Researcher: The target is the ATP-dependent Clp protease adapter protein ClpS from Candidatus Nitrosoglobus terrae: MGWLMGKLYPDEGNKDIFAIGVAKPKIKPPSMYKVVMLNDDYTPMEFVVKILQTFFAMNLEQATRIMWQVHIEGQGICGVFTYEIAETKMAQVNEYSVNNQHPLKCILEKA

The starting nanobody, numbered sequentially along its chain, is: QVQLQESGGGLVQPGGSLRLSCAASGTLLSEKFVGWYRQAPGKERELVASIMPDNIALYAESVEGRFTISRDNVKNTLYLQMNSLKPEDTAMYYCRDFFSVSWGQGTQVTVSS

Predicted complex (target, then binder):
């Protein structure tokens, strides 16, 4: 019994009724990704707050809490999205930071 | 016991200015992350300006360039200078330690013709 099928999915495998001999695909929720901001010693706190407000639609209180978390804990979660949206958000932040000559970076982590 | 007392609100015409004050006792504002919040009728309270112990000031986009937060450490008083006021700035204004959960009575700002 080296592997188990079916227990990892909402439905049992190929038991649906649509076509004998052809499995109807099961639609799974898309995998979600965290956009994680990383601390550095050079990016001004005001810039971090501006980024969070601009690219993650945070109000001042939310942006300030995440900025503080990044500063104290070394990183903070900016949001959770599908892969394509998370990648876009990460790219926007990283490009904007480079264009403003700051080392601020985001990375993706699977949620 | 820590007490924060807001004052300086009032009625003002669009384009006008007001300065709000927040007098503190039982704590030193120079050591706190403090800010100004506002609540308009039917809206949630929002942080509009904050100042850190090292004097870094942070602003909501809706007020940036018009509002200035400052602190007088001798008087232990937080200020909010509000310029170019708009009807949308009408709200009850509160000062508060960023990490606190308690609220004062606030001071009303009304911007109308």
């Amino acid at each position: 019994m080296g592997w188990l099928m079916g227990k990892l999915y909402p439905d049992e495998g190929n038991k649906d009724i649509f076509a004998i001999g052809v499995a109807k695909p099961k639609i799974k929720p898309p995998s979600m990704y965290k956009v994680v901001m990383l601390n550095d010693d050079y990016t001004p706190m005001e810039f971090v707050v501006k980024i969070l407000q601009t690219f993650f639609a945070m109000n001042l209180e939310q942006a300030t809490r995440i900025m503080w978390q990044v500063h104290i804990e070394g990183q903070g979660i900016c949001g959770v999205f599908t892969y394509e949206i998370a990648e876009t958000k990460m790219a926007q932040v990283n490009e904007y930071s480079v264009n403003n000559q700051h080392p601020l970076k985001c990375i993706l982590e699977k949620a | 016991q820590v007490q924060l007392q807001e004052s300086g609100g009032g009625l003002v015409q669009p384009g006008g200015s007001l300065r709000l004050s927040c007098a503190a006792s039982g704590t030193l504002l120079s050591e706190k992350f403090v800010g100004w919040y506002r609540q308009a009728p039917g809206k949630e309270r929002e942080l509009v300006a904050s100042i850190m112990p090292d004097n870094i000031a942070l602003y909501a986009e809706s007020v940036e360039g018009r509002f200035t937060i400052s602190r007088d450490n001798v008087k232990n008083t937080l200020y909010l200078q509000m310029n170019s006021l708009k009807p949308e700035d009408t709200a009850m204004y509160y000062c508060r330690d960023f990490f606190s959960v308690s609220w004062g009575q606030g001071t009303q700002v009304t911007v109308s013709s």

Modeller: Every structure here is computed, and each binding outcome is judged from a predicted interface rather than measured.

Researcher: The first step is F98→P in the binder's CDR3. Do you estimate that it improves, impairs or maintains binding?

Modeller: It likely impairs it. F98 rests against the target's E61, T64 and R65, and its backbone hydrogen-bonds to R65. With proline, no reliable binding pose emerges. Proline offers less surface and constrains the backbone, and either could unsettle the loop. The start remains the working design.

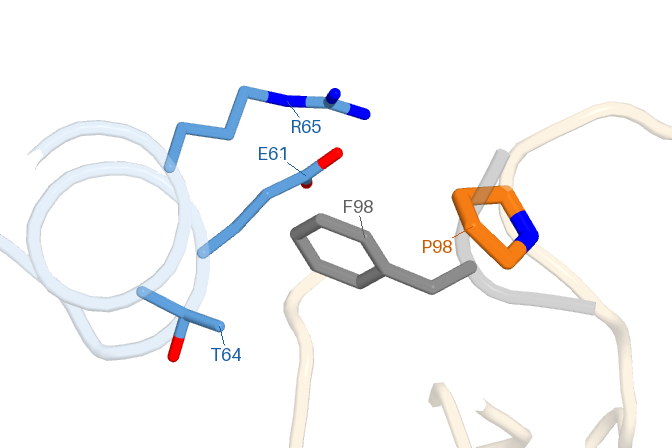
F98→P laid onto the earlier pose near target E61, T64 and R65, with the old side chain gray, the new one orange and target residues blue. Each close-up shows one of several predicted models, with close polar atoms joined by dashes; the text follows the consensus of the predictions, so the two can differ.

Researcher: Is F33→T, in CDR1, neutral for binding?

Modeller: No, it is predicted to be detrimental, so it is dropped. F33 lies against the target's T64, while the threonine variant has no dependable placement. A short, polar side chain probably covers that spot poorly.

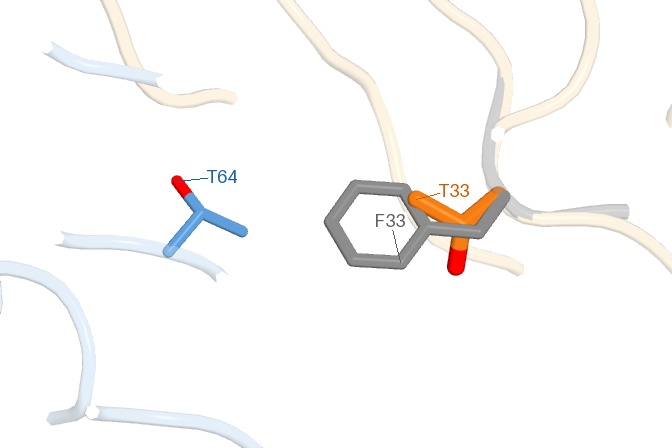
F33→T laid onto the earlier pose near target T64.

Researcher: Does L58→S, in CDR2, outperform the working design?

Modeller: No, predicted binding is on par. Leucine sits against the target's E46 and V49. Serine only grazes those and L60, and the binder's A60 loses contact with target L60. These contacts seem to contribute little. Leucine stays.

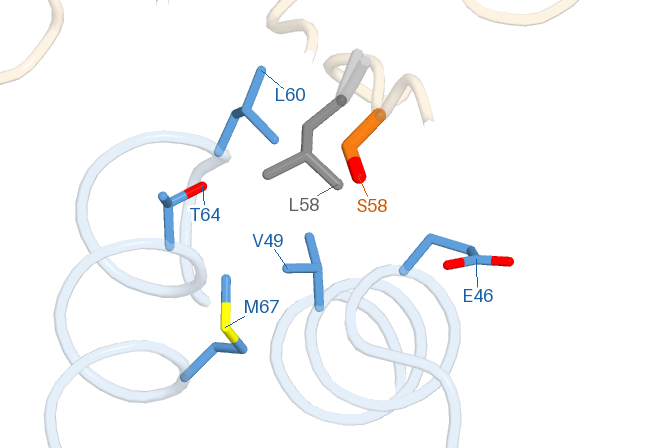
L58→S among target E46, V49, L60, T64 and M67.

Researcher: How does F33→L affect the favourability of binding?

Modeller: It goes up in the prediction, making this the working design. Leucine keeps the contact with target T64 and adds W68. The binder's Y37 now touches and hydrogen-bonds to target E61, and its P53 meets W68. Meanwhile, binder I56, L58 and A60 lose contact with target E46, V49 and L60, respectively. A smaller, still hydrophobic side chain seems to let the nanobody settle differently.

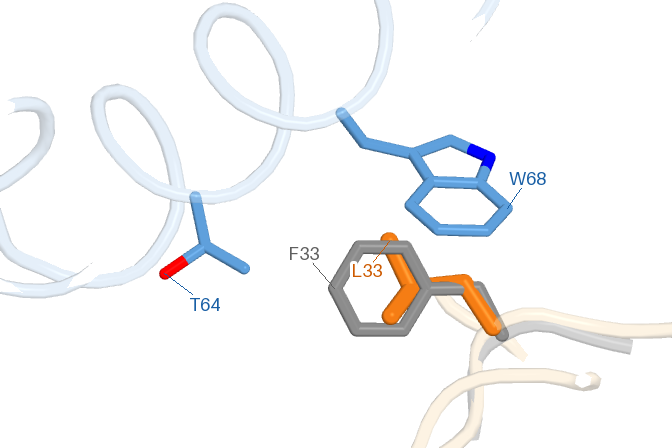
F33→L beside target T64 and W68, with the old binder laid onto the new pose.

Researcher: What is your estimate for F98→L?

Modeller: It likely improves binding, and it is carried forward. Leucine still leans on the target's T64 and R65, but gives up the E61 contact and the backbone hydrogen bond. That bond is evidently dispensable. Leucine may fit better against threonine's methyl group and arginine's hydrocarbon stem, though the contacts alone don't explain the gain.

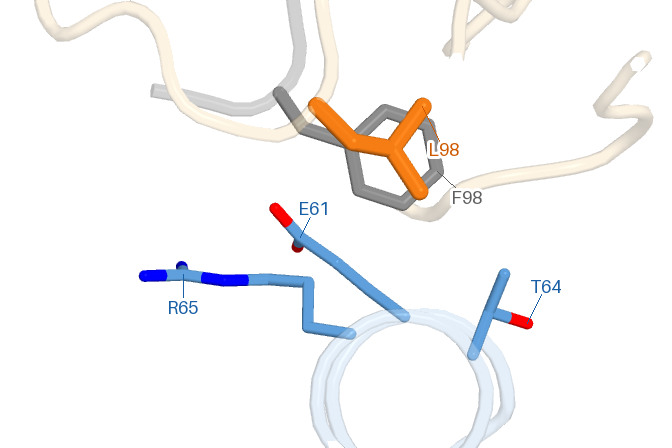
F98→L beside target E61, T64 and R65.

Researcher: Is the combination of L58→I and R96→Q neutral?

Modeller: Yes, it is predicted to be, and neither is kept. Binder 58 trades its contact with target E46 for glancing ones with V49, L60, T64 and M67. In CDR3, R96 forms a salt bridge with target E61, whereas glutamine has no stable partner. The bridge may be worth little, but the mutations could mask each other.

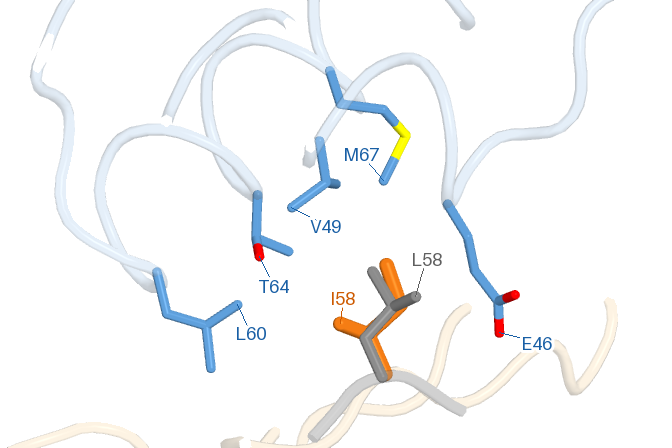
L58→I near target E46, V49, L60, T64 and M67.

Researcher: Does R96→K with L98→M beat the working design?

Modeller: No, the two are expected to bind about equally, so nothing changes. Lysine loses the bridge to target E61 and sits near the like-charged R65. Methionine contacts target E61 and T64 and restores the backbone hydrogen bond to R65. Another flexible hydrophobic residue seems acceptable at 98, although its effect isn't isolated.

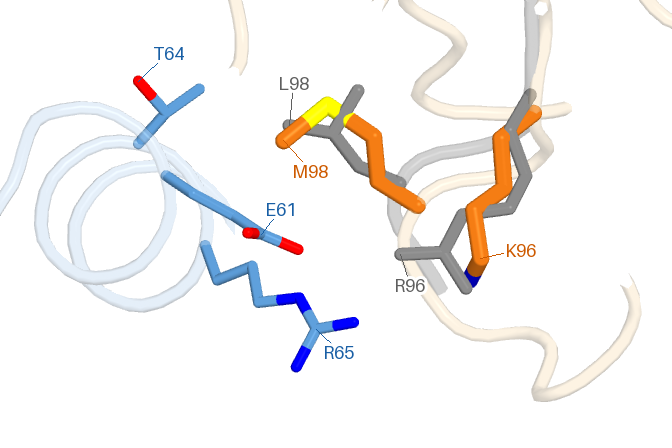
L98→M and R96→K beside target E61, T64 and R65.

Researcher: What does M52→Y, in CDR2, do to the favourability of binding?

Modeller: It falls sharply in the prediction, so methionine stays. M52 nestles against the target's M45, M67 and W68, and the tyrosine variant finds no convincing pose. This hydrophobic patch probably suits a pliable chain better than a rigid ring with a hydroxyl.

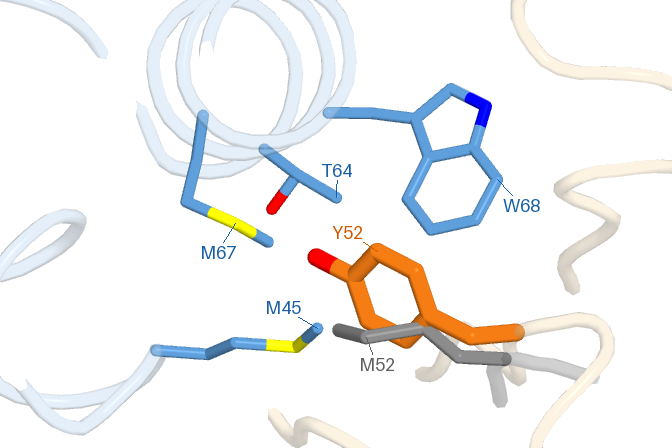
M52→Y among target M45, T64, M67 and W68.

Researcher: Would L98→D improve, impair or maintain binding?

Modeller: It likely impairs it severely and is discarded. Leucine's contacts with target T64 and R65 give way to an uncertain pose. Aspartate might seem a natural partner for arginine, but the site appears to need nonpolar surface, and burying a carboxylate is costly.

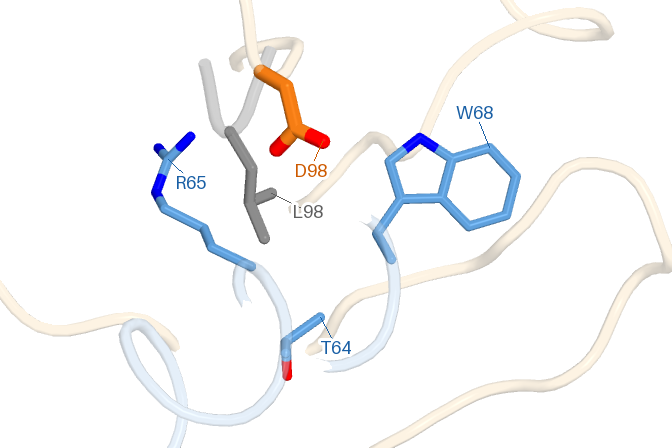
L98→D near target T64, R65 and W68.

Researcher: Are Y59→F and F99→L together a neutral change?

Modeller: No, they are predicted to be detrimental, and both are dropped. Binder 59, in CDR2, only brushes target L60 with either ring. In CDR3, F99 spreads over target R65, W68 and Q69, whereas leucine just skims W68. That lost coverage could matter, but so could the missing hydroxyl at 59.

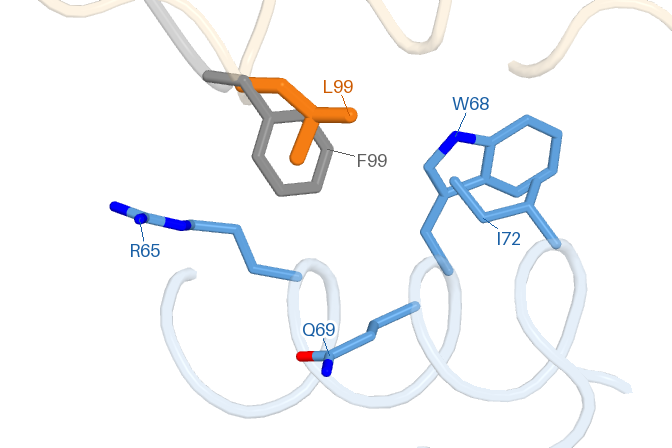
F99→L near target R65, W68, Q69 and I72.

Researcher: Does V34→M with A57→K outperform the working design?

Modeller: Yes, it is predicted to bind better, and both carry forward. Binder 34, in CDR1, has no lasting target contact before or after. Position 57, in CDR2, goes from none to a faint one with target E46. Lysine may add some charge attraction, but the contacts explain little, and neither mutation can be credited alone.

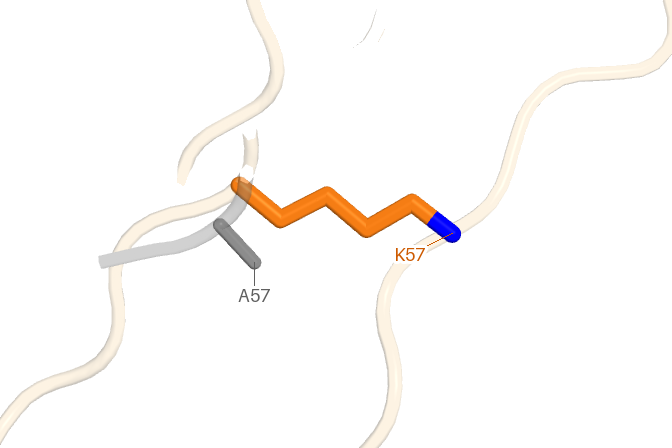
A57→K, with no target residue close enough to be drawn.

Researcher: How is the favourability of binding affected by L58→F?

Modeller: The computed favourability drops steeply, so leucine stays. Leucine contacts target E46, while phenylalanine presses on M45, E46, V49 and M67. Touching more does not mean fitting better. Since serine is tolerated here, the ring plausibly crowds the site and disturbs the fit elsewhere.

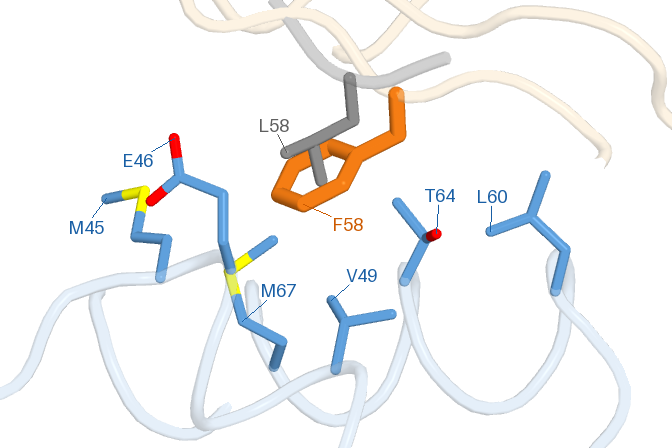
L58→F among target M45, E46, V49, L60, T64 and M67.

Researcher: What do you estimate for R96→Q alone?

Modeller: It likely maintains binding, and the working design is unchanged. Arginine pairs with target E61 but also lies near the positive R65, while glutamine engages neither. Attraction and repulsion may roughly cancel, or the bridge may simply be weak.

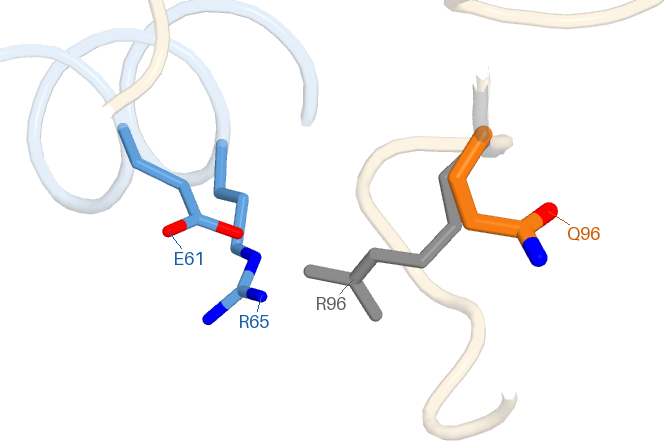
R96→Q near target E61 and R65.

Researcher: Is I56→S with S100→G neutral?

Modeller: No, the pair is predicted to be beneficial and joins the working design. In CDR2, serine touches target M45 just as isoleucine does. Binder 100, in CDR3, stays out of steady contact, and the neighbouring F99 loses target W68. Less bulk or a freer loop might help, but the contacts don't show why, or which mutation is responsible.

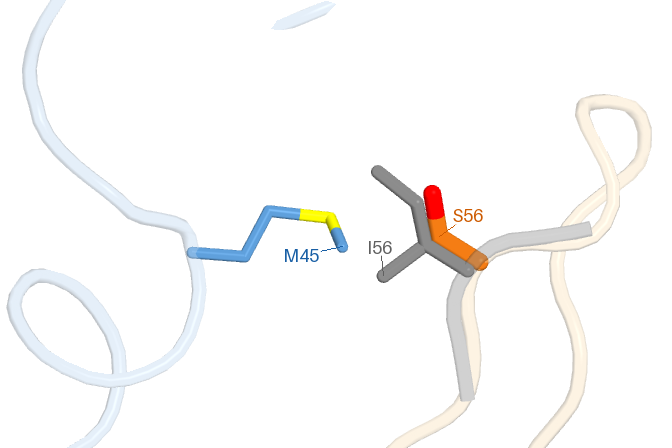
I56→S beside target M45.

Researcher: Does D54→R, in CDR2, do better than the working design?

Modeller: No, it is expected to bind less well, so aspartate stays. D54 lightly touches the target's W68 and H71, and arginine forms a hydrogen bond to H71. That new bond doesn't account for the decline. The extra length or reversed charge may cost more than it returns.

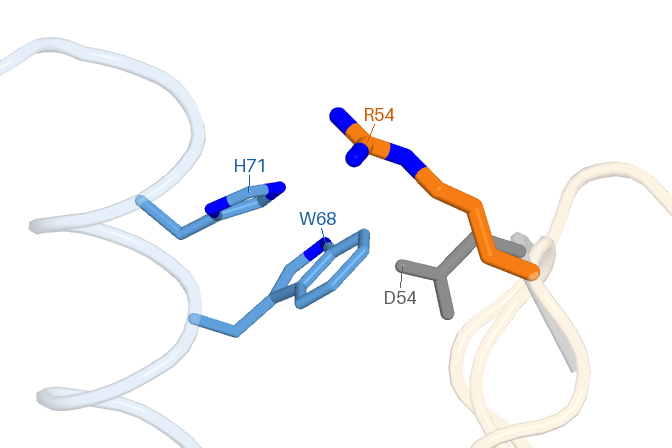
D54→R near target W68 and H71.

Researcher: How do L58→I and F99→A together affect the favourability of binding?

Modeller: It is essentially unaffected in the prediction, and neither is kept. Isoleucine extends position 58's contact from target E46 to M45, V49 and M67 as well. Alanine gives up F99's hold on target R65 and Q69. Elsewhere, binder L33, M52 and D54 gain contacts with target R65, M67 and W68, respectively. These may compensate, but the ring at 99 is apparently not essential in this setting.

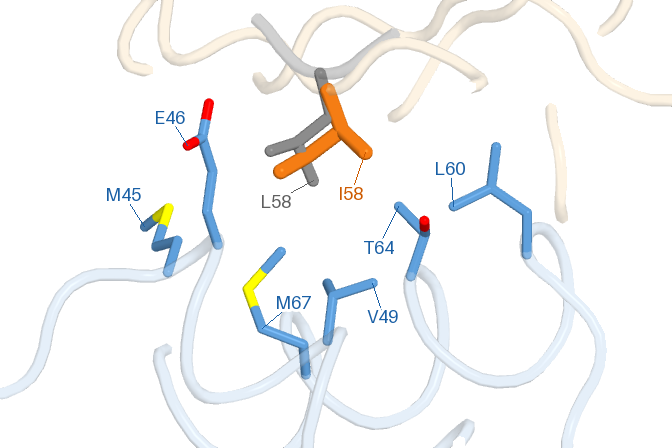
L58→I among target M45, E46, V49, L60, T64 and M67.

Researcher: Do you expect L33→E to improve, impair or maintain binding?

Modeller: It likely impairs it greatly, so leucine stays. L33 lies against target T64 and W68, and with glutamate the nanobody has no trustworthy pose. Taken with the threonine result, this suggests the site needs a hydrophobic side chain, despite the target's nearby R65.

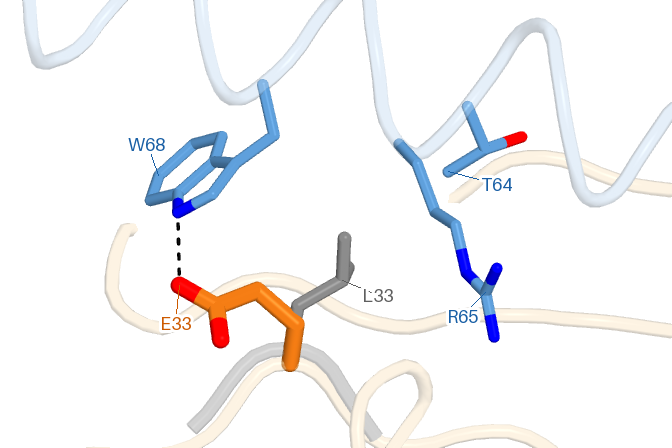
L33→E near target T64, R65 and W68.

Researcher: Is R96→Q neutral in the current working design?

Modeller: Yes, predicted binding is again about the same, and arginine stays. Here R96 bridges to target E61 without the close approach to R65, and glutamine makes no stable contact. Cancelling charges therefore can't be the whole explanation, and the bridge itself probably adds little.

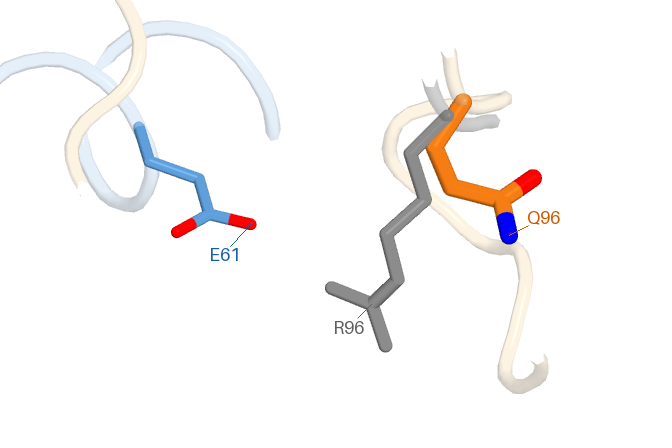
R96→Q near target E61.

Researcher: Which design comes out best overall?

Modeller: The one carrying F33→L, V34→M, I56→S, A57→K, F98→L and S100→G. It has a confidently modelled interface and is predicted to bind far better than the start: QVQLQESGGGLVQPGGSLRLSCAASGTLLSEKLMGWYRQAPGKERELVASIMPDNSKLYAESVEGRFTISRDNVKNTLYLQMNSLKPEDTAMYYCRDLFGVSWGQGTQVTVSS

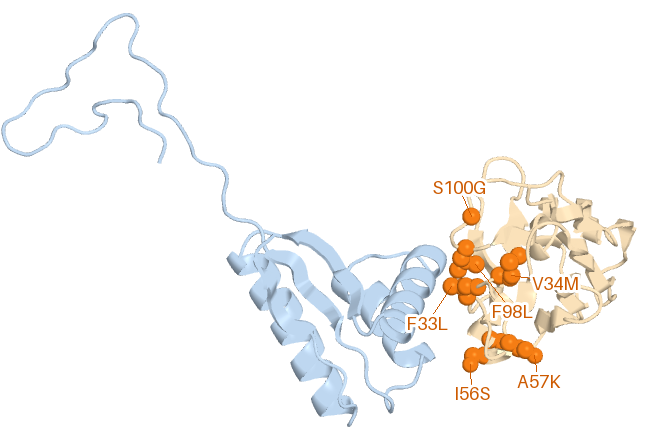
The final complex, with the target pale blue, the binder pale orange and side chains that differ from the start as orange spheres.

Researcher: What does this target want from a binder?

Modeller: The predictions favour medium-sized hydrophobic side chains against its helical surface around T64, R65 and W68. Binder L33 covers T64 and W68, L98 covers T64 and R65, and M52 and P53 rest on W68. Leucine beats phenylalanine at both 33 and 98. The framework also takes part, with Y37 hydrogen-bonding to target E61 and L47 lying against L60 and E61, though neither is varied.

Other binder positions look more forgiving. Serine suffices at 56 against target M45, 58 accepts serine or leucine, and R96 can lose its salt bridge. F99 covers target R65 and Q69, but the evidence on its importance is mixed. M34, K57, S56 and G100 are favoured only as the pairs they arrive in.

The predictions disfavour acidic residues at binder 33 and 98, threonine at 33, proline at 98, tyrosine at 52, phenylalanine at 58 and arginine at 54. They reward an uncrowded hydrophobic fit more than added contacts or hydrogen bonds.